# Side-chain substitutions in a nanobody against CusR

The target was the transcriptional regulatory protein CusR from Gammaproteobacteria.

Target sequence: MSLRRSGQTSRLQVDDLVMELTTRKVSRAGQELHLSPICWALLEHLMRASPEPVPRERLESKIWGDEPPDSNTLKVHMHRLRKTVDKPFGRPLIHTLAGVGIQVKAHA

Starting nanobody, numbered sequentially along the chain: QVQLVQSGGGLVQAGGSLRLSCAASVRLDDLPIVGWYRQAPGKQRELVADITKDGGPNYADSGKGRFTISRDNAKNTVYLQMNRLKPEDTAVYYCHAFEFIGLGPNAWGQGTQVTVSS

Computed backbone of the complex, before any changes:
């Protein structure tokens, strides 16, 4: 089943990072990645906003609503996400913009 | 909208045990992850344990070796068994579920007080 912008989107892509939304599969450079449910949700939100950065507060709200846990909780999940998505591939797609938020985008 | 109803908790002497329950208004198979968090007075909520729908538990250091998270799909309930309780475990405990589908955000249970006396 193909989902298009006129109704729905089934696939997100930034550079060689691909999320298949209906099957919940994610790959980078053709290699399937395994993400926890929270890391998956964070990545989806970041990729939907790409290339715009997402404030940390918005990411926390997406997962935990109005009662986010301490700030280290998001930090731990972002560390795990980068370890899976960026570190093995040598070219980071996930960037922190100090005072602004976190973005996924292709390197210029 | 997912609703989470908690039960259990209460006052217990150090070294004692409690089991917390978190019943969901939907099938647990529709909740990718359910977790237990706690909030001591004057502190922010912190993770205690979570469990994925495939049954993979994850524990924070504070309760590791003493706490067990489990799920019962027939009852749509996630449990936190807490053994060898310490006064430092005194907190309000909350369950939390994240849902991919639809509206997606999250649900928190109403909270239950756990008080561990020395």
């Amino acid at each position: 089943m193909s989902l298009r912008r006129s109704g729905q989107t089934s696939r997100l892509q930034v550079d060689d990072l691909v999320m298949e939304l209906t099957t919940r599969k994610v790959s980078r450079a053709g290699q399937e990645l395994h993400l926890s449910p929270i890391c998956w949700a964070l990545l989806e939100h970041l990729m939907r906003a790409s290339p715009e950065p997402v404030p940390r507060e918005r990411l926390e709200s997406k997962i935990w609503g109005d009662e986010p846990p301490d700030s280290n909780t998001l930090k731990v999940h972002m560390h795990r996400l980068r370890k899976t998505v960026d570190k093995p591939f040598g070219r980071p797609l996930i960037h922190t913009l100090a005072g602004v938020g976190i973005q996924v985008k292709a390197h210029a | 909208q997912v609703q989470l109803v908690q039960s259990g908790g209460g006052l217990v002497q150090a070294g004692g045990s409690l089991r917390l329950s978190c019943a969901a208004s939907v099938r647990l198979d529709d909740l990718p992850i359910v977790g237990w968090y706690r909030q001591a007075p004057g502190k922010q909520r912190e993770l205690v344990a979570d469990i994925t729908k495939d049954g993979g538990p994850n524990y924070a250091d504070s309760g590791k070796g003493r706490f067990t998270i489990s799920r019962d799909n027939a009852k749509n309930t996630v449990y936190l068994q807490m053994n060898r309780l310490k006064p430092e475990d005194t907190a309000v405990y909350y369950c939390h579920a994240f849902e991919f589908i639809g509206l997606g955000p999250n649900a928190w249970g109403q909270g239950t007080q756990v008080t561990v006396s020395s």

All structures and outcomes here were computed rather than measured, and real binding may differ.

## F98D

The CDR3 substitution F98D was predicted to be severely damaging relative to the starting design. The phenylalanine had rested against target A41 and I63, whereas the aspartate candidate could not be placed reliably. A short, charged side chain probably suited this nonpolar patch poorly.

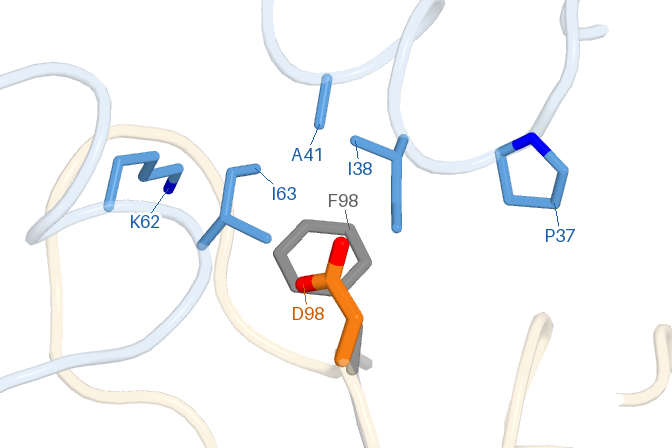
F98D overlaid on the earlier pose near target A41 and I63, with the old side chain gray, the new one orange and target residues blue. These views use one predicted model apiece and draw its polar contacts as dashes; the description keeps to bonds found in a majority of the models.

## P32F, T52V and F100W

Combining P32F, T52V and F100W gave a candidate far inferior by the score. Binder P32 in CDR1, T52 in CDR2 and F100 in CDR3 had all touched target P37, with F100 also reaching R24 and W40. Larger rings may have crowded this area, but no dependable binding mode emerged to show it.

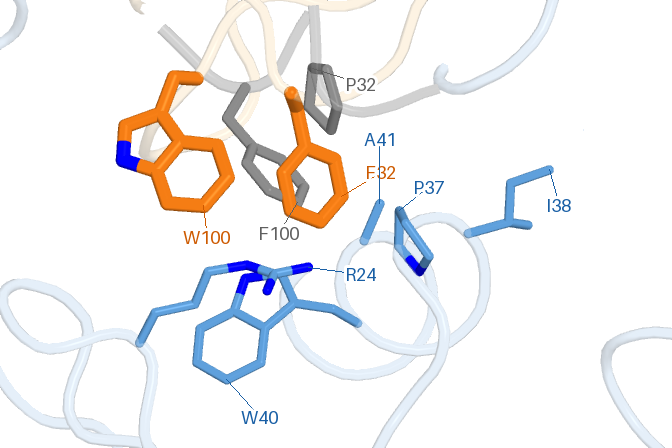
F100W and P32F near target R24, P37 and W40.

## I33F, H96D and F100L

Together, I33F, H96D and F100L were predicted to be highly damaging. In CDR1, I33 had covered target P37 and I38; in CDR3, H96 had hydrogen-bonded to the target I63 backbone and leaned on W64. The new complex was too uncertain to apportion blame between these changes and the removal of the F100 ring.

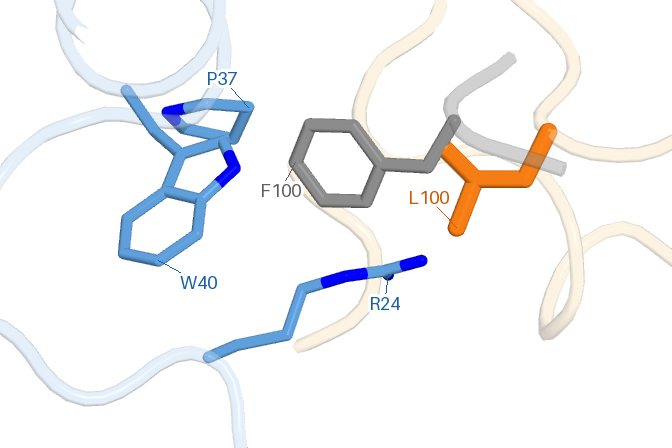
F100L overlaid on the earlier pose beside target R24, P37 and W40.

## I33D

I33D was far superior by the score and became the current lead. Aspartate preserved the contacts with target P37 and I38 while adding hydrogen bonds to S36 and the I38 backbone. These residues lie at the start of a helix, where exposed backbone amides welcome a carboxylate, which plausibly explained the gain.

Elsewhere, binder D50 formed a salt bridge with target R80, and binder Y37 and L47 reached target T73. Binder R45 and W108 lost their packing against target E67.

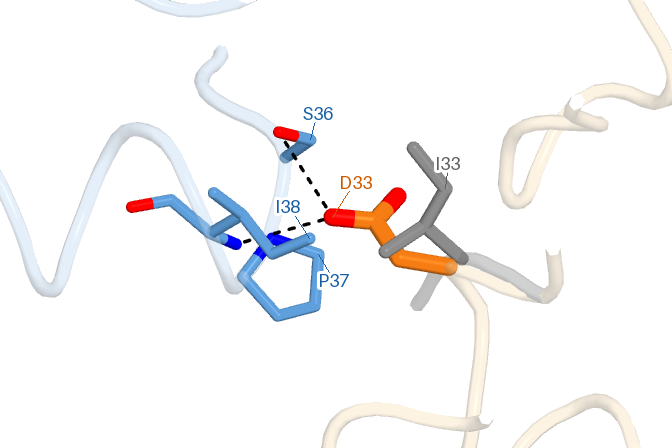
I33D at target S36, P37 and I38, with the old binder overlaid on the new pose.

## N106S

The prediction for N106S in CDR3 was one of severe damage. Asparagine had lain against target W64, and with serine the binder had no reliable placement. The shorter side chain may have given too little support in this particular background.

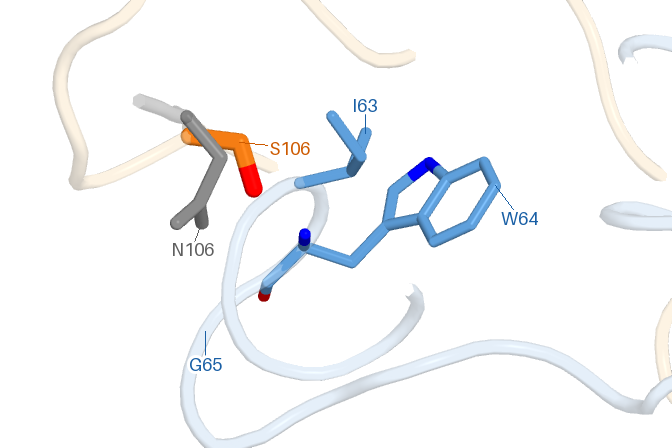
N106S near target I63, W64 and G65.

## I101E

I101E, also in CDR3, proved markedly inferior by the score. Isoleucine had made no persistent target contact, and glutamate only grazed target R24. Binder D33 lost its bond to the target I38 backbone and binder Y37 left target T73, suggesting an indirect effect that local contacts did not explain.

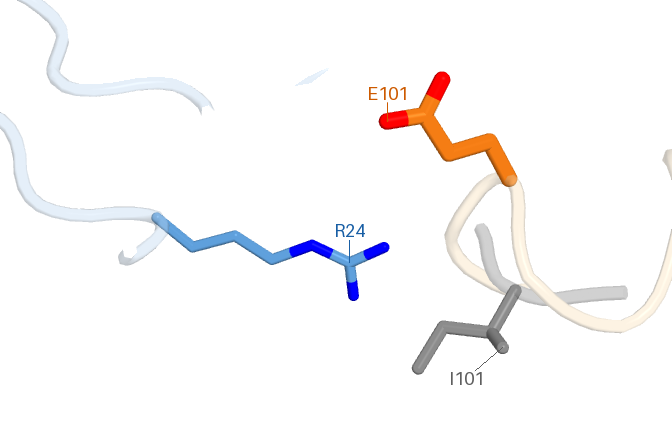
I101E near target R24.

## T52D, P105R and N106S

A candidate carrying T52D, P105R and N106S was far inferior by the score. In the current lead, T52 had no stable target contact and CDR3 residue P105 merely brushed target K62 and I63. No credible complex was obtained. N106S alone had done likewise, so the two new charges could not be judged.

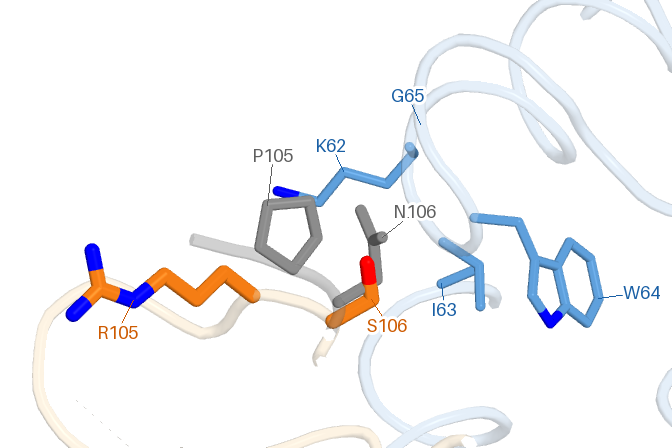
N106S and P105R near target K62, I63 and W64.

## K53R, E99W and F100Y

K53R, E99W and F100Y were jointly predicted to be advantageous, and all three entered the current lead. Arginine in CDR2 reached target P37, which lysine had not consistently done. Tyrosine touched target R24 and W40, whereas phenylalanine in the previous lead had touched only R24. Binder H96 also gained packing against target I63.

CDR3 position 99 made no lasting target contact with either side chain. Broader coverage of the helix bearing target P37 and W40 may have helped, although no substitution was isolated.

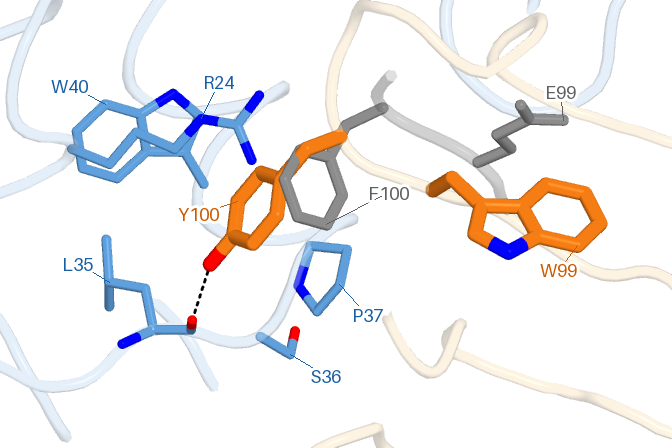
F100Y and E99W near target R24, P37 and W40.

## D33P, R53K and Y100R

The set D33P, R53K and Y100R was predicted to be strongly damaging. Proline still touched target P37 and I38 but could not reproduce the aspartate's hydrogen bonds. Lysine lost target P37, while arginine at position 100 lost W40 and scarcely met the like-charged R24. A new bond from binder N106 to the target I63 backbone apparently did not compensate.

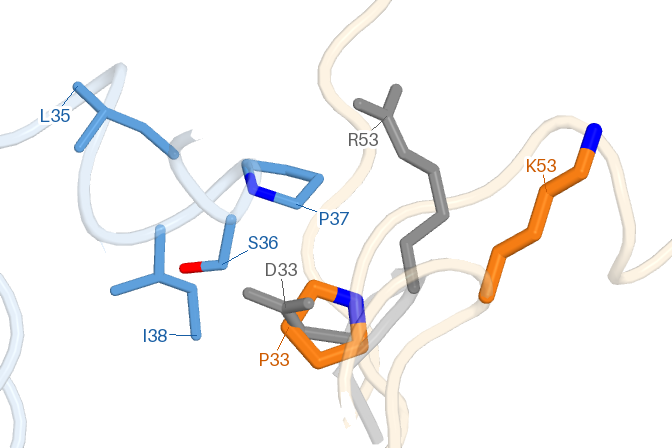
D33P and R53K near target S36, P37 and I38.

## D33M, N58E and H96Y

With D33M, N58E and H96Y, the candidate was greatly inferior by the score. The binder shifted, and methionine contacted target S36, P37 and I38 without hydrogen bonding. Tyrosine retained the bond to the target I63 backbone but lost packing against that residue. In CDR2, glutamate turned the asparagine's contact with target R80 into a salt bridge, illustrating that an attractive new pair need not improve the whole interface.

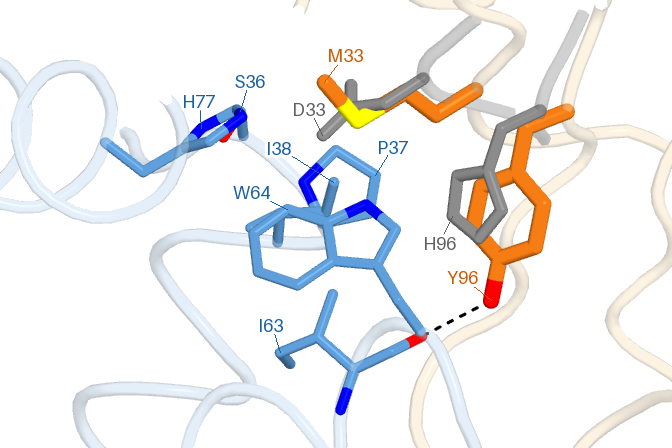
D33M and H96Y near target S36, I38, I63 and W64.

## D33N, I101V and N106S

Heavy damage was predicted for D33N, I101V and N106S. Although similar in shape to aspartate, asparagine formed neither hydrogen bond and touched only target I38. Valine, like isoleucine, had no steady partner, and serine exchanged packing on target I63 and W64 for a bond to the I63 backbone. Charge may have mattered at position 33, but N106S, already damaging alone, confounded the comparison.

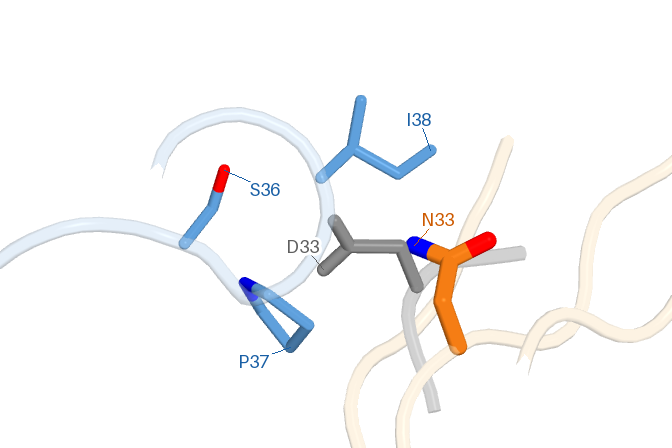
D33N beside target S36, P37 and I38.

## P57I, I101E and N106S

The combination of P57I, I101E and N106S was superior by the score and was carried forward as the current lead. Isoleucine in CDR2 lightly touched target R80, where proline had lacked a regular contact. E101 had no steady partner, and S106 gave up target W64 and only skimmed I63. The clearer gains lay in the framework: binder Q44 packed against target P69 and bonded to its backbone, and binder L47 met target V76. Binder N58 lost target R80.

Both I101E and N106S had been damaging alone in an earlier lead, so their effects appeared to depend on context. Removing the proline may have let the binder settle differently, but the intervening substitutions at positions 53, 99 and 100 could also have contributed.

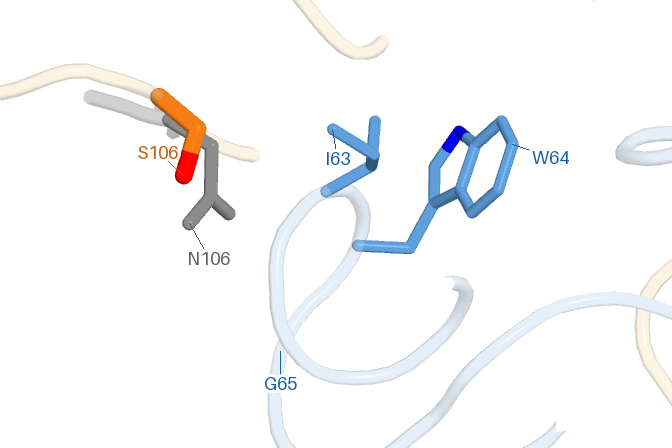
N106S alongside target I63, W64 and G65.

## D30E, D33E and I57L

Though chemically conservative, D30E, D33E and I57L were predicted to be very damaging. Lengthening CDR1 residue D30 removed its salt bridge with target R24. E33 kept the bond to the target I38 backbone but lost that to S36, and L57 no longer brushed target R80. Binder Q44 and D50 also lost bonds to target P69 and H77, respectively. The reach of the acidic side chains may have mattered as much as their charge.

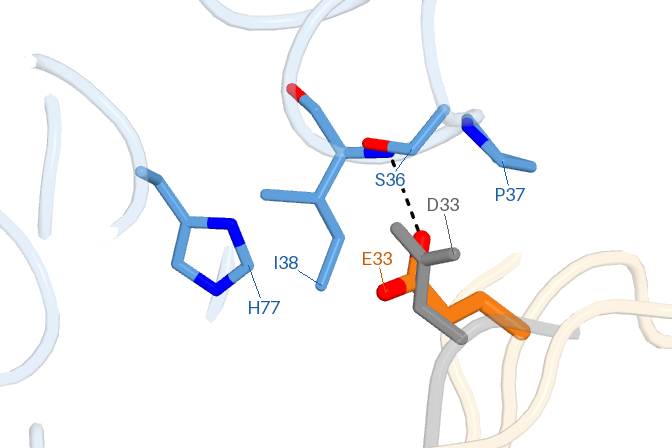
D33E near target S36, P37 and I38.

## T52S, F98L and Y100M

T52S, F98L and Y100M left the candidate far inferior by the score. Serine touched target P37 instead of S36 and R80, while leucine kept P37 and I38 but missed A41 and I63. Y100 had by then contacted target R24, S36, P37 and W40 and bonded to the L35 backbone; methionine retained none of this. The binder moved, and its D30 salt bridge and D33 hydrogen bonds disappeared, suggesting that the aromatic rings had helped hold CDR1 in register.

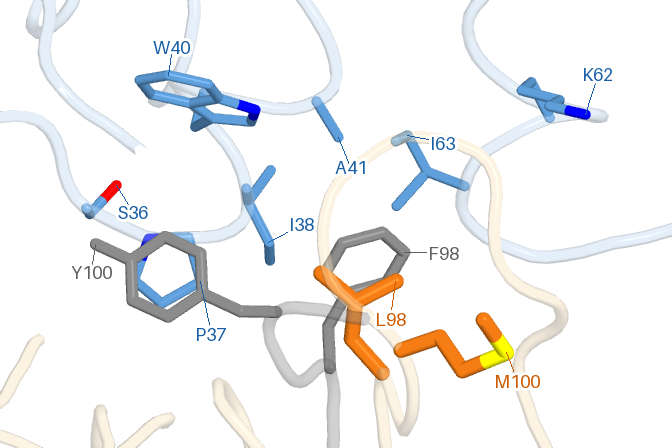
F98L and Y100M near target P37, W40, A41 and I63.

## D33S, R53N and G56I

For D33S, R53N and G56I, the predicted damage was large. Serine touched only target I38 and made neither of the aspartate's bonds, while asparagine lost target P37. In CDR2, glycine's faint contact with target R80 gave way to an equally faint one between isoleucine and target H34. The binder shifted and lost its salt bridge to target R24, possibly because the shorter side chains anchored it less well.

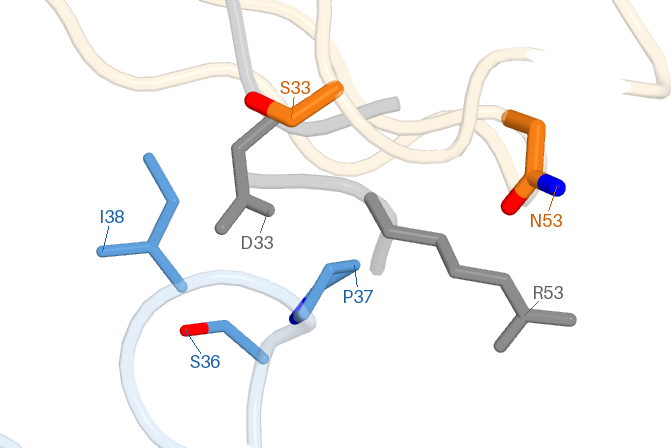
D33S and R53N near target S36, P37 and I38.

## F98Y

F98Y was predicted to be tolerated, scoring about the same as the current lead, which retained phenylalanine. Both rings contacted target P37, I38, A41 and I63. The ring therefore seemed to be the useful feature, and the hydroxyl added no new bond.

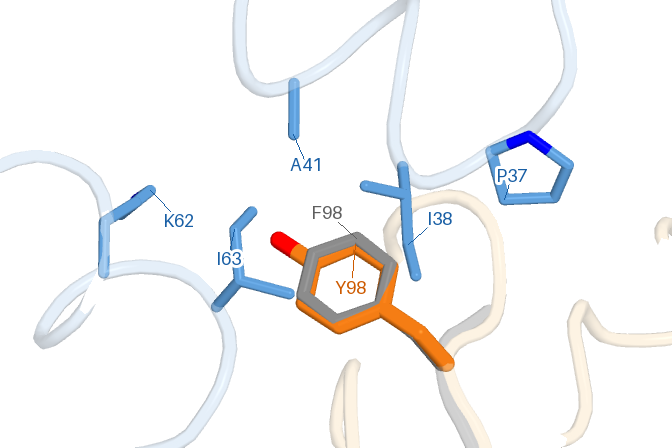
F98Y among target P37, I38, A41 and I63.

## G56R, N58R and S106G

The substitutions G56R, N58R and S106G were much inferior by the score. Binder N58 had rested on target V76, while G56 and S106 had grazed target R80 and I63, respectively. Two arginines near R80 may have caused repulsion or crowding, but the complex was too poorly defined to separate this from the effect of glycine.

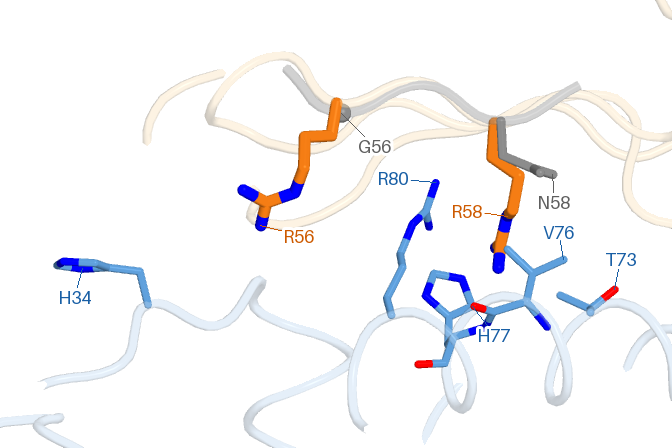
N58R and G56R overlaid on the earlier pose near target V76, H77 and R80.

## The resulting design

The best design carried I33D, K53R, P57I, E99W, F100Y, I101E and N106S. It was far superior to the start by the score, and its interface was predicted with confidence.

Final sequence: QVQLVQSGGGLVQAGGSLRLSCAASVRLDDLPDVGWYRQAPGKQRELVADITRDGGINYADSGKGRFTISRDNAKNTVYLQMNRLKPEDTAVYYCHAFWYEGLGPSAWGQGTQVTVSS

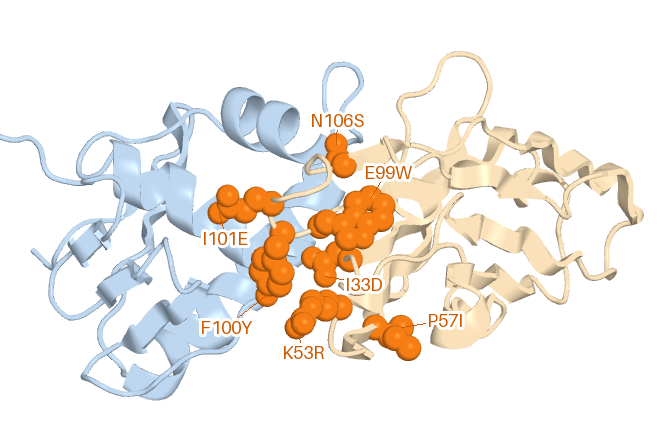
The final complex, with the target pale blue, the binder pale orange and side chains differing from the start shown as orange spheres.

## What the predictions favored against CusR

The predictions favored aspartate at binder position 33, bonded to target S36 and the I38 backbone; this was the only isolated substitution that improved a design. They also favored phenylalanine or tyrosine at position 98, spanning target P37, I38, A41 and I63, and tyrosine at position 100, against target R24 and W40. Binder R53 added contact with target P37.

Around this core, binder D30 and D50 paired with target R24 and R80. Binder H96, Y37 and W108 engaged target W64, binder Q44 and R45 held the target loop from E67 to D70, and binder L47 and N58 covered target V76. These supporting positions were not tested singly.

The predictions argued against an acid at position 98 and, less directly, against replacing D33, removing the ring at position 100 or placing arginines near target R80. Positions 101 and 106 appeared sensitive to context, so substitutions there were best judged within the complete sequence.